User: The target is a VRR-NUC domain containing protein, or possibly one domain of it: MATLTDVVPTEHFEQREFVKWFRQTYHGVRIFAVPNGGARSIATAARLKAEGVCSGVPDLFIPAWKLWVEMKRQKGGVVSAEQKDWIAYLESVGYKTMVCKGAEDAKNKIMNLQQTS

The starting binder is a nanobody: QVQLQESGGGLVQAGGSLRLSCVASGRTISDDSVVWFRQAPGKERKFVAAILESSTRYAESVKGRFTISRDNAKNTVHLQMNSLKPEDTAVYYCHSLDVRRPRAYWGKGTQVTVSS

This is the structural model for those sequences.
């Protein structure tokens, strides 16, 4: 059935596809997710906040490259004020960030990484 | 200046073999993750195979037919392509990536054409 080609994939789908590709392609470079999303009860949300979860932290981190990746849908994704604030902070303290509109955008940005000086 | 140069492409009949080479200059790539990608006309670049030290990975579509290897004395990575199919037709790119820094390098590509 071709109905999936008519729908903009979720952020979850995009992130899953990107992580699968990344781990296959760049064996030896570690990547992990920050648990920022998903449906939550009030009790679960309060517990995670008390444990240090912060709104707006980018979805993925690649420690060896000091690179944070925020995953959005191909269309209609919005970078929230909290996300913009986190991105600015992370860059101010020496991390790199990227905002990606779907897995294919993320793959292309990763494949074209360059570090000036 | 870092440069990657691919060679070994060409026209080959289905079922045939080709051996691609990627020679690096300006940087020793023995510790890099070196990846072959391919790009068919009008399509995105797709992962083919990767090597880091002695560890290798392959796209499912080429597993058992392609073998990636490296010759550190010549600062070179090879892709042995056997049992070639028309769907393997593409420009093949060498991509070298520093596993410790966000630096990636691309070759200019070599054309592989597999006729039926």
């Amino acid at each position: 059935m071709a109905t999936l080609t008519d729908v903009v994939p979720t952020e979850h789908f995009e992130q899953r596809e990107f992580v699968k590709w990344f781990r296959q392609t760049y064996h030896g470079v570690r990547i992990f997710a920050v648990p920022n999303g998903g449906a939550r009860s009030i009790a679960t949300a309060a517990r995670l906040k008390a444990e240090g979860v912060c709104s707006g932290v980018p979805d993925l981190f690649i420690p060896a490259w000091k690179l944070w990746v925020e995953m959005k849908r191909q269309k209609g994704g919005v970078v929230s004020a909290e996300q913009k604030d986190w991105i600015a902070y992370l860059e101010s303290v020496g991390y790199k960030t990227m905002v990606c509109k779907g897995a294919e955008d993320a793959k292309n940005k990763i494949m074209n990484l360059q570090q000036t000086s | 200046q870092v440069q990657l140069q691919e060679s070994g492409g060409g026209l080959v009949q289905a079922g045939g073999s080709l051996r691609l080479s990627c020679v690096a200059s300006g940087r020793t790539i023995s510790d890099d993750s070196v990846v072959w990608f391919r790009q068919a006309p009008g399509k995105e670049r797709k992962f083919v195979a990767a090597i880091l030290e002695s560890s290798t990975r392959y796209a499912e579509s080429v597993k058992g037919r392609f073998t990636i290897s490296r010759d550190n004395a010549k600062n070179t990575v090879h892709l042995q392509m056997n049992s070639l199919k028309p769907e393997d037709t593409a420009v093949y790119y060498c991509h070298s990536l520093d596993v410790r820094r966000p630096r990636a390098y691309w070759g200019k590509g070599t054309q592989v054409t597999v006729s039926s």

Where do they meet?

Reply: The target site combines helical residues, including W21, Q24, T25, W65 and M111, with loops at Y26 to V29 and L113 to S117. The nanobody covers it with all three CDRs and part of its framework. Numbering is sequential along each chain, not an antibody scheme. All structures and binding effects here are computed from models rather than measured. Each variant is compared with the reference, the best design so far.

User: In the binder's CDR3, A104 has a backbone-to-backbone hydrogen bond with target L113. What does A104F do?

Reply: Predicted affinity is much higher, and this variant becomes the reference. F104 packs against target W65, L113 and Q114, probably covering a largely hydrophobic patch that a methyl group cannot fill. Elsewhere, binder S33 gains a hydrogen bond to the backbone of target H27, while binder L97 loses contact with target W65.

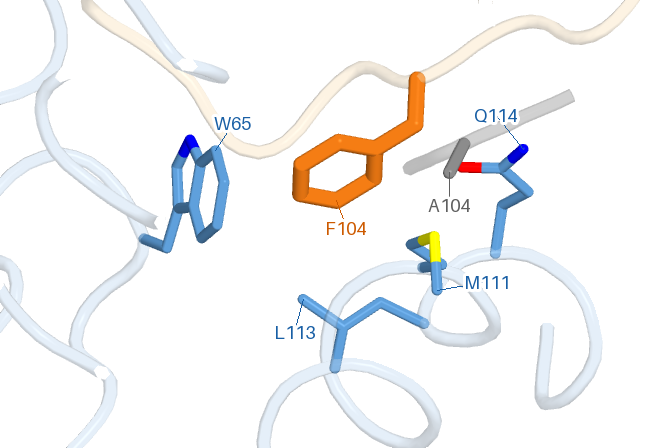
A104F is shown near target W65, M111, L113 and Q114, with the old side chain gray, the new one orange and target residues blue. Each close-up shows one of several predicted models, with close polar atoms joined by dashes; the description keeps to bonds found in a majority of the models.

User: With F104 against target W65, L113 and Q114, what about F104H?

Reply: It comes out far behind in the prediction, with no reliable binding pose. Histidine is aromatic, but perhaps too small and polar for this patch.

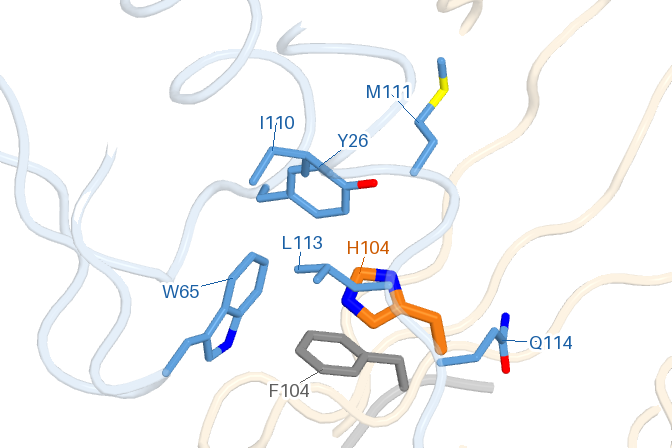
F104H is shown with target Y26, W65, I110, M111, L113 and Q114.

User: And F104Y, against those same three residues?

Reply: This is predicted to weaken binding. Tyrosine keeps all three contacts and adds a hydrogen bond to target K96. That bond may not repay the cost of taking the hydroxyl out of water.

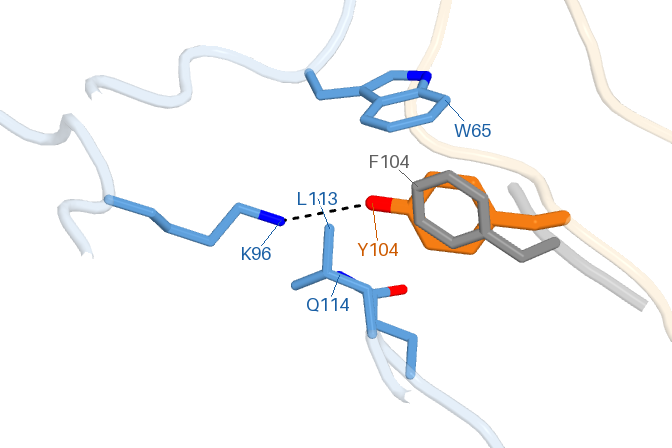
F104Y is shown with target W65, K96, L113 and Q114.

User: In CDR2, R57 rests against target H27. How does R57N fare?

Reply: It is superior by the score, so the reference now carries A104F/R57N. N57 packs on target Q24 and hydrogen-bonds to its backbone. A short amide plausibly makes this bond with less loss of freedom than a long, flexible arginine would.

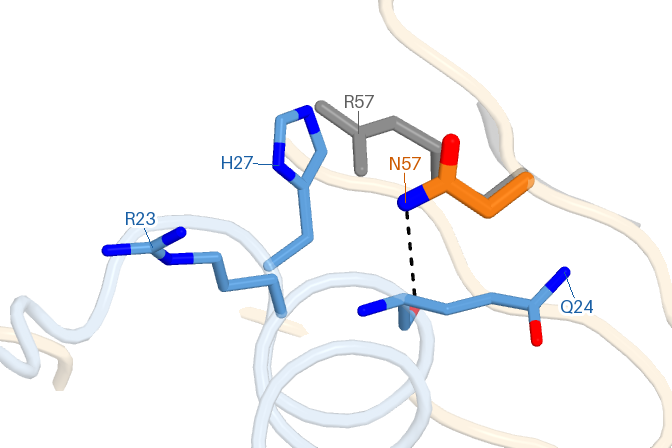
R57N is shown with target R23, Q24 and H27.

User: R101 in CDR3 only grazes target A64 and W65. What happens with R101A?

Reply: Predicted affinity is about the same, and the reference keeps R101. Alanine brushes the same two residues, which suggests that the long, charged side chain contributes little.

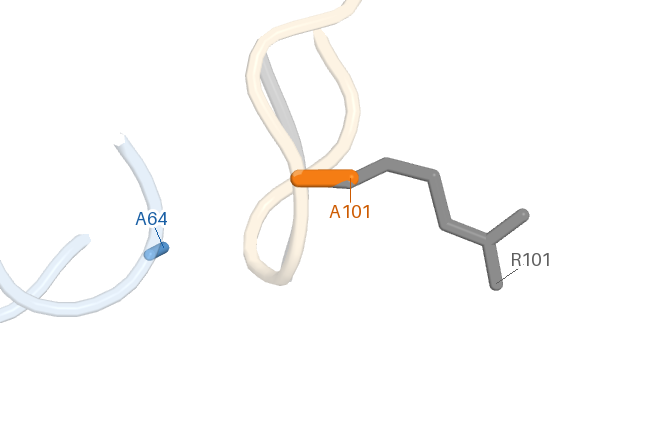
R101A is shown beside target A64.

User: In this reference, F104 packs on target W65 and L113, and its backbone hydrogen-bonds to Q115. What about F104Q?

Reply: The variant is far inferior by the score. Q104 hydrogen-bonds to the backbone of target I110 and touches Q114, but gives up the packing on W65 and L113. A polar bond seems a poor substitute for that hydrophobic contact.

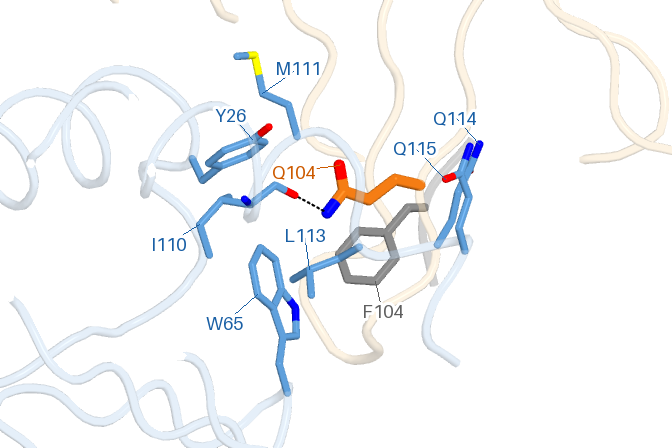
F104Q is shown with target residues including W65, I110, L113, Q114 and Q115.

User: N57 touches target Q24 and bonds to its backbone. What does N57L do?

Reply: Predicted affinity is much lower, and the model finds no convincing pose. Leucine is close to asparagine in size but has no hydrogen-bonding side chain, so the amide's polarity probably matters.

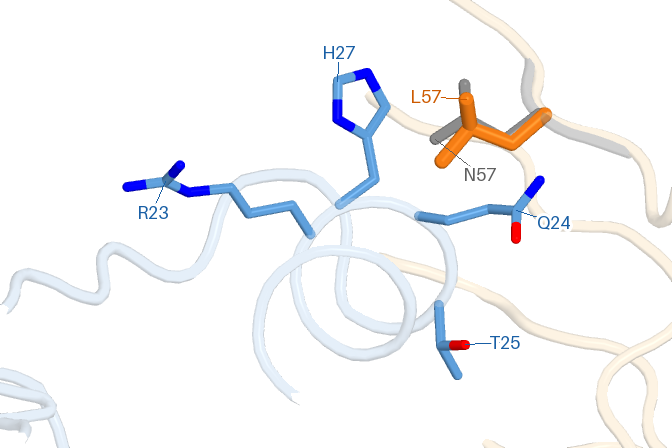
N57L is overlaid on the reference pose, with target R23, Q24, T25 and H27.

User: V35 in CDR1 packs against target T25. And V35T?

Reply: It is predicted to weaken binding greatly. The new threonine hydrogen-bonds to the backbone of target T25, while binder E44 and W106 lose their packing on target N108 and M111, respectively. Since threonine and valine are nearly the same shape, this spot likely prefers a nonpolar group.

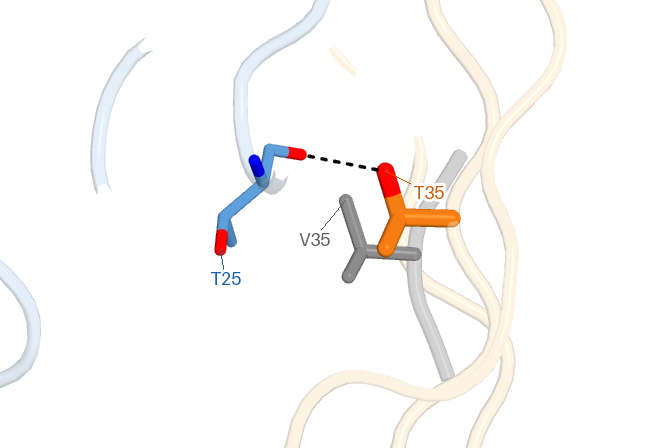
V35T is shown beside target T25.

User: Nearby, binder S33 hydrogen-bonds to the backbone of target H27. How does S33N compare?

Reply: It comes out behind in the prediction. N33 keeps that bond and adds packing on target Y26, but the bonding around target H27 rearranges: binder S55 switches to its backbone, and N57 joins in. These contacts offer no clear explanation for the decline.

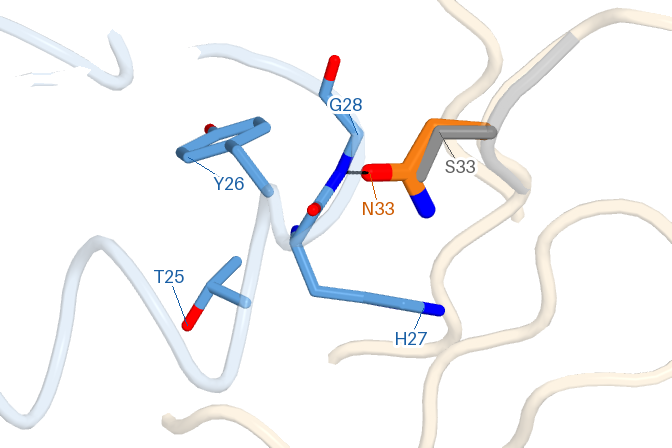
S33N is shown with target T25, Y26, H27 and G28.

User: What about R101Y, where the arginine lightly brushes target A64 and W65?

Reply: The prediction is essentially unchanged, and R101 stays. Tyrosine makes the same marginal contact. With three such different side chains performing alike, this position appears to lie at the edge of the interface.

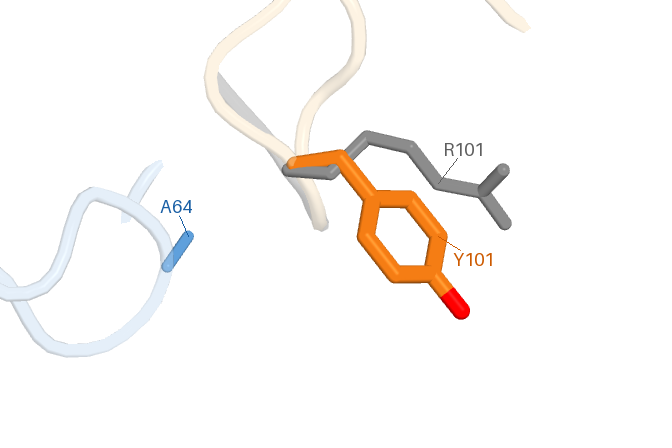
R101Y is shown beside target A64.

User: What does N57Y do, replacing the amide that bonds to the backbone of target Q24?

Reply: Predicted affinity is lower. Y57 leaves Q24 and lies against target H27, much as arginine did. Binder V35 also loses contact with target T25, and binder L52 with H27. The ring may be too bulky to sit where asparagine does.

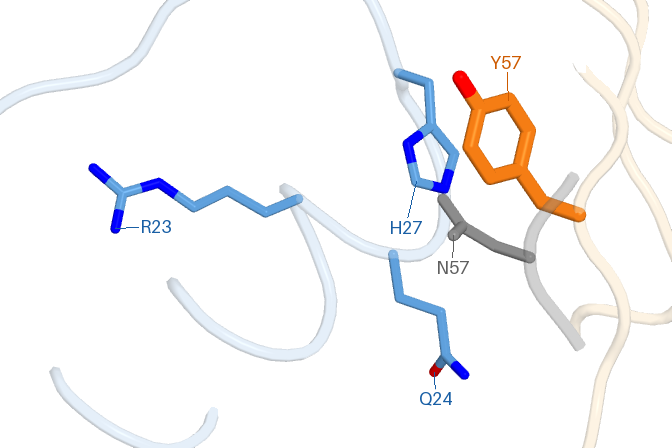
N57Y is shown with target R23, Q24 and H27.

User: In CDR3, H95 both packs on target Y26 and hydrogen-bonds to it. What about H95W?

Reply: By the score it is far inferior, and no dependable pose emerges. The larger indole may not fit, or may place its nitrogen poorly for the bond to Y26.

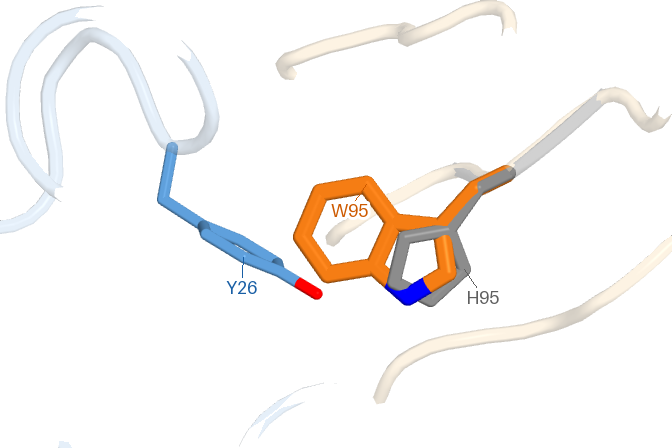
H95W is overlaid on the reference pose, beside target Y26.

User: P102, also in CDR3, lies against target W65. How does P102H fare?

Reply: This is predicted to weaken binding sharply, leaving the placement of the nanobody uncertain. Proline both restricts the backbone and offers a nonpolar ring to tryptophan, and losing either could be responsible.

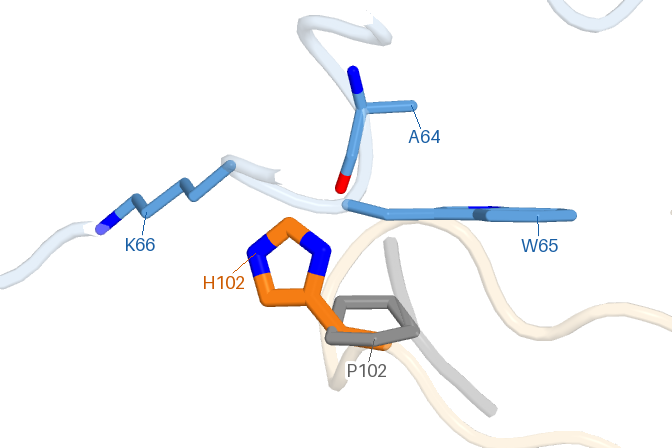
P102H is shown with target A64, W65 and K66.

User: What about F104A, now that N57 is present and F104 packs on target W65 and L113?

Reply: It falls far behind in the prediction. Alanine makes only glancing contact with target M111 and L113, and binder S33 loses its bond to target H27. The ring's contribution evidently holds with either arginine or asparagine at binder position 57.

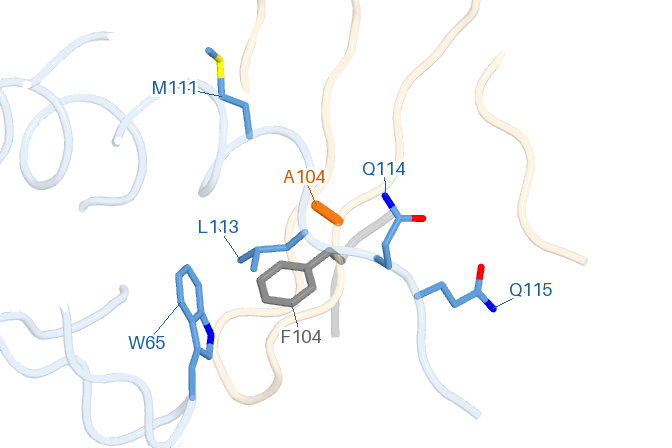
F104A is shown with target W65, M111, L113, Q114 and Q115.

User: And P102Q, at the proline that sits on target W65?

Reply: Predicted affinity is much lower, again without a trustworthy pose. Two different polar replacements now point to a role for proline itself, though they cannot separate loop shape from packing.

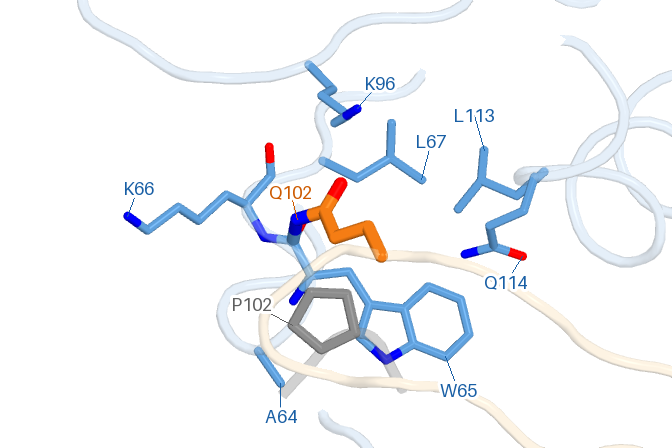
P102Q is shown with target residues including A64, W65, K66 and L113.

User: L52 in CDR2 packs on target H27. What does L52R do?

Reply: It is predicted to weaken binding substantially. R52 touches target H27 and G28, but binder S55 loses its hydrogen bond to H27, and binder R45 and W106 lose their packing on target M111. The long, charged side chain may shift the nanobody enough to disturb distant contacts.

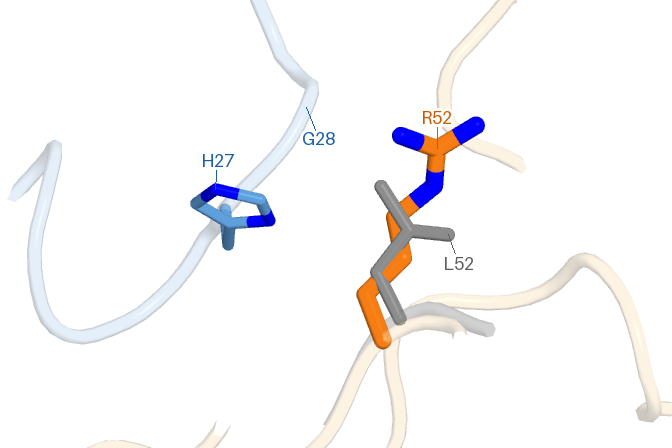
L52R is shown with target H27 and G28.

User: L97 in CDR3 packs against target Y26. What happens with L97A?

Reply: It comes out ahead in the prediction and becomes the reference. A97 still touches Y26. Binder F37 regains contact with target W21, and binder N57 and the S55 backbone gain hydrogen bonds to target H27, while binder S33 and E44 lose their contacts. A smaller side chain may let the surfaces settle together, but similar shifts appear in lower-ranked variants, so the reason is uncertain.

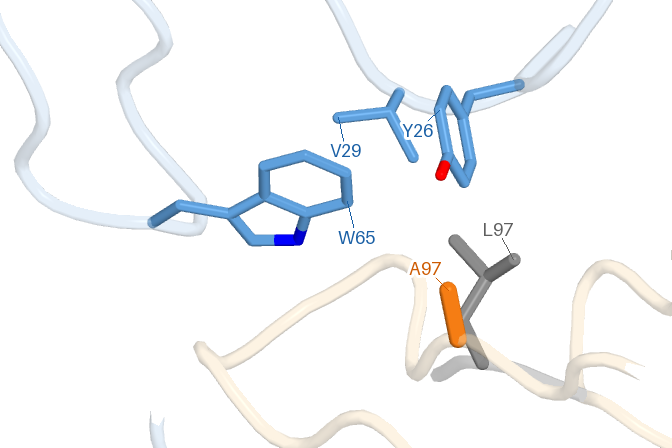
L97A is shown with target Y26, V29 and W65.

User: Which design is best overall?

Reply: The one carrying R57N/L97A/A104F: QVQLQESGGGLVQAGGSLRLSCVASGRTISDDSVVWFRQAPGKERKFVAAILESSTNYAESVKGRFTISRDNAKNTVHLQMNSLKPEDTAVYYCHSADVRRPRFYWGKGTQVTVSS

Its modelled interface is confident, and its predicted affinity is much higher than that of the starting nanobody.

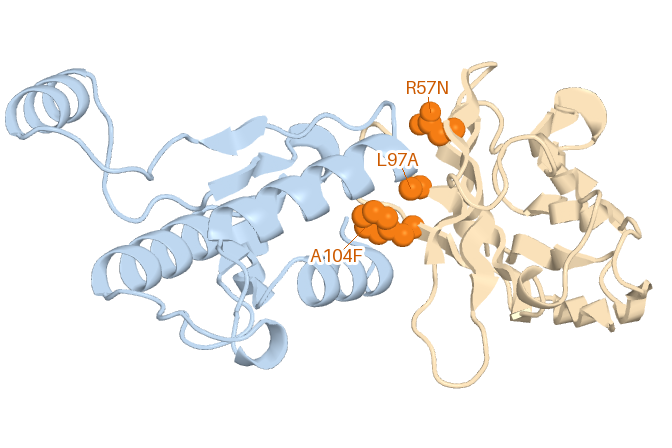
The whole final complex is shown with the target pale blue, the binder pale orange and the side chains that differ from the start as orange spheres.

User: So what does this target want from a binder?

Reply: The predictions favor hydrophobic cover for target W65 and L113, with phenylalanine at binder position 104 and proline at 102. Along the target's Q24 to H27 stretch, they favor a short amide at binder 57, nonpolar V35 and L52, small residues at 33 and 97, and H95 bonded to target Y26. Binder F37, F47 and W106 add framework packing on target W21, Q24, T25 and M111, though no variant tests them. Binder position 101 tolerates varied side chains.

The predictions disfavor polar groups at binder 35, 102 and 104, alanine at 104, arginine at 52, tryptophan at 95, and leucine or tyrosine at 57. A new hydrogen bond is not enough by itself: V35T, F104Y and F104Q each make one, yet all lower predicted affinity.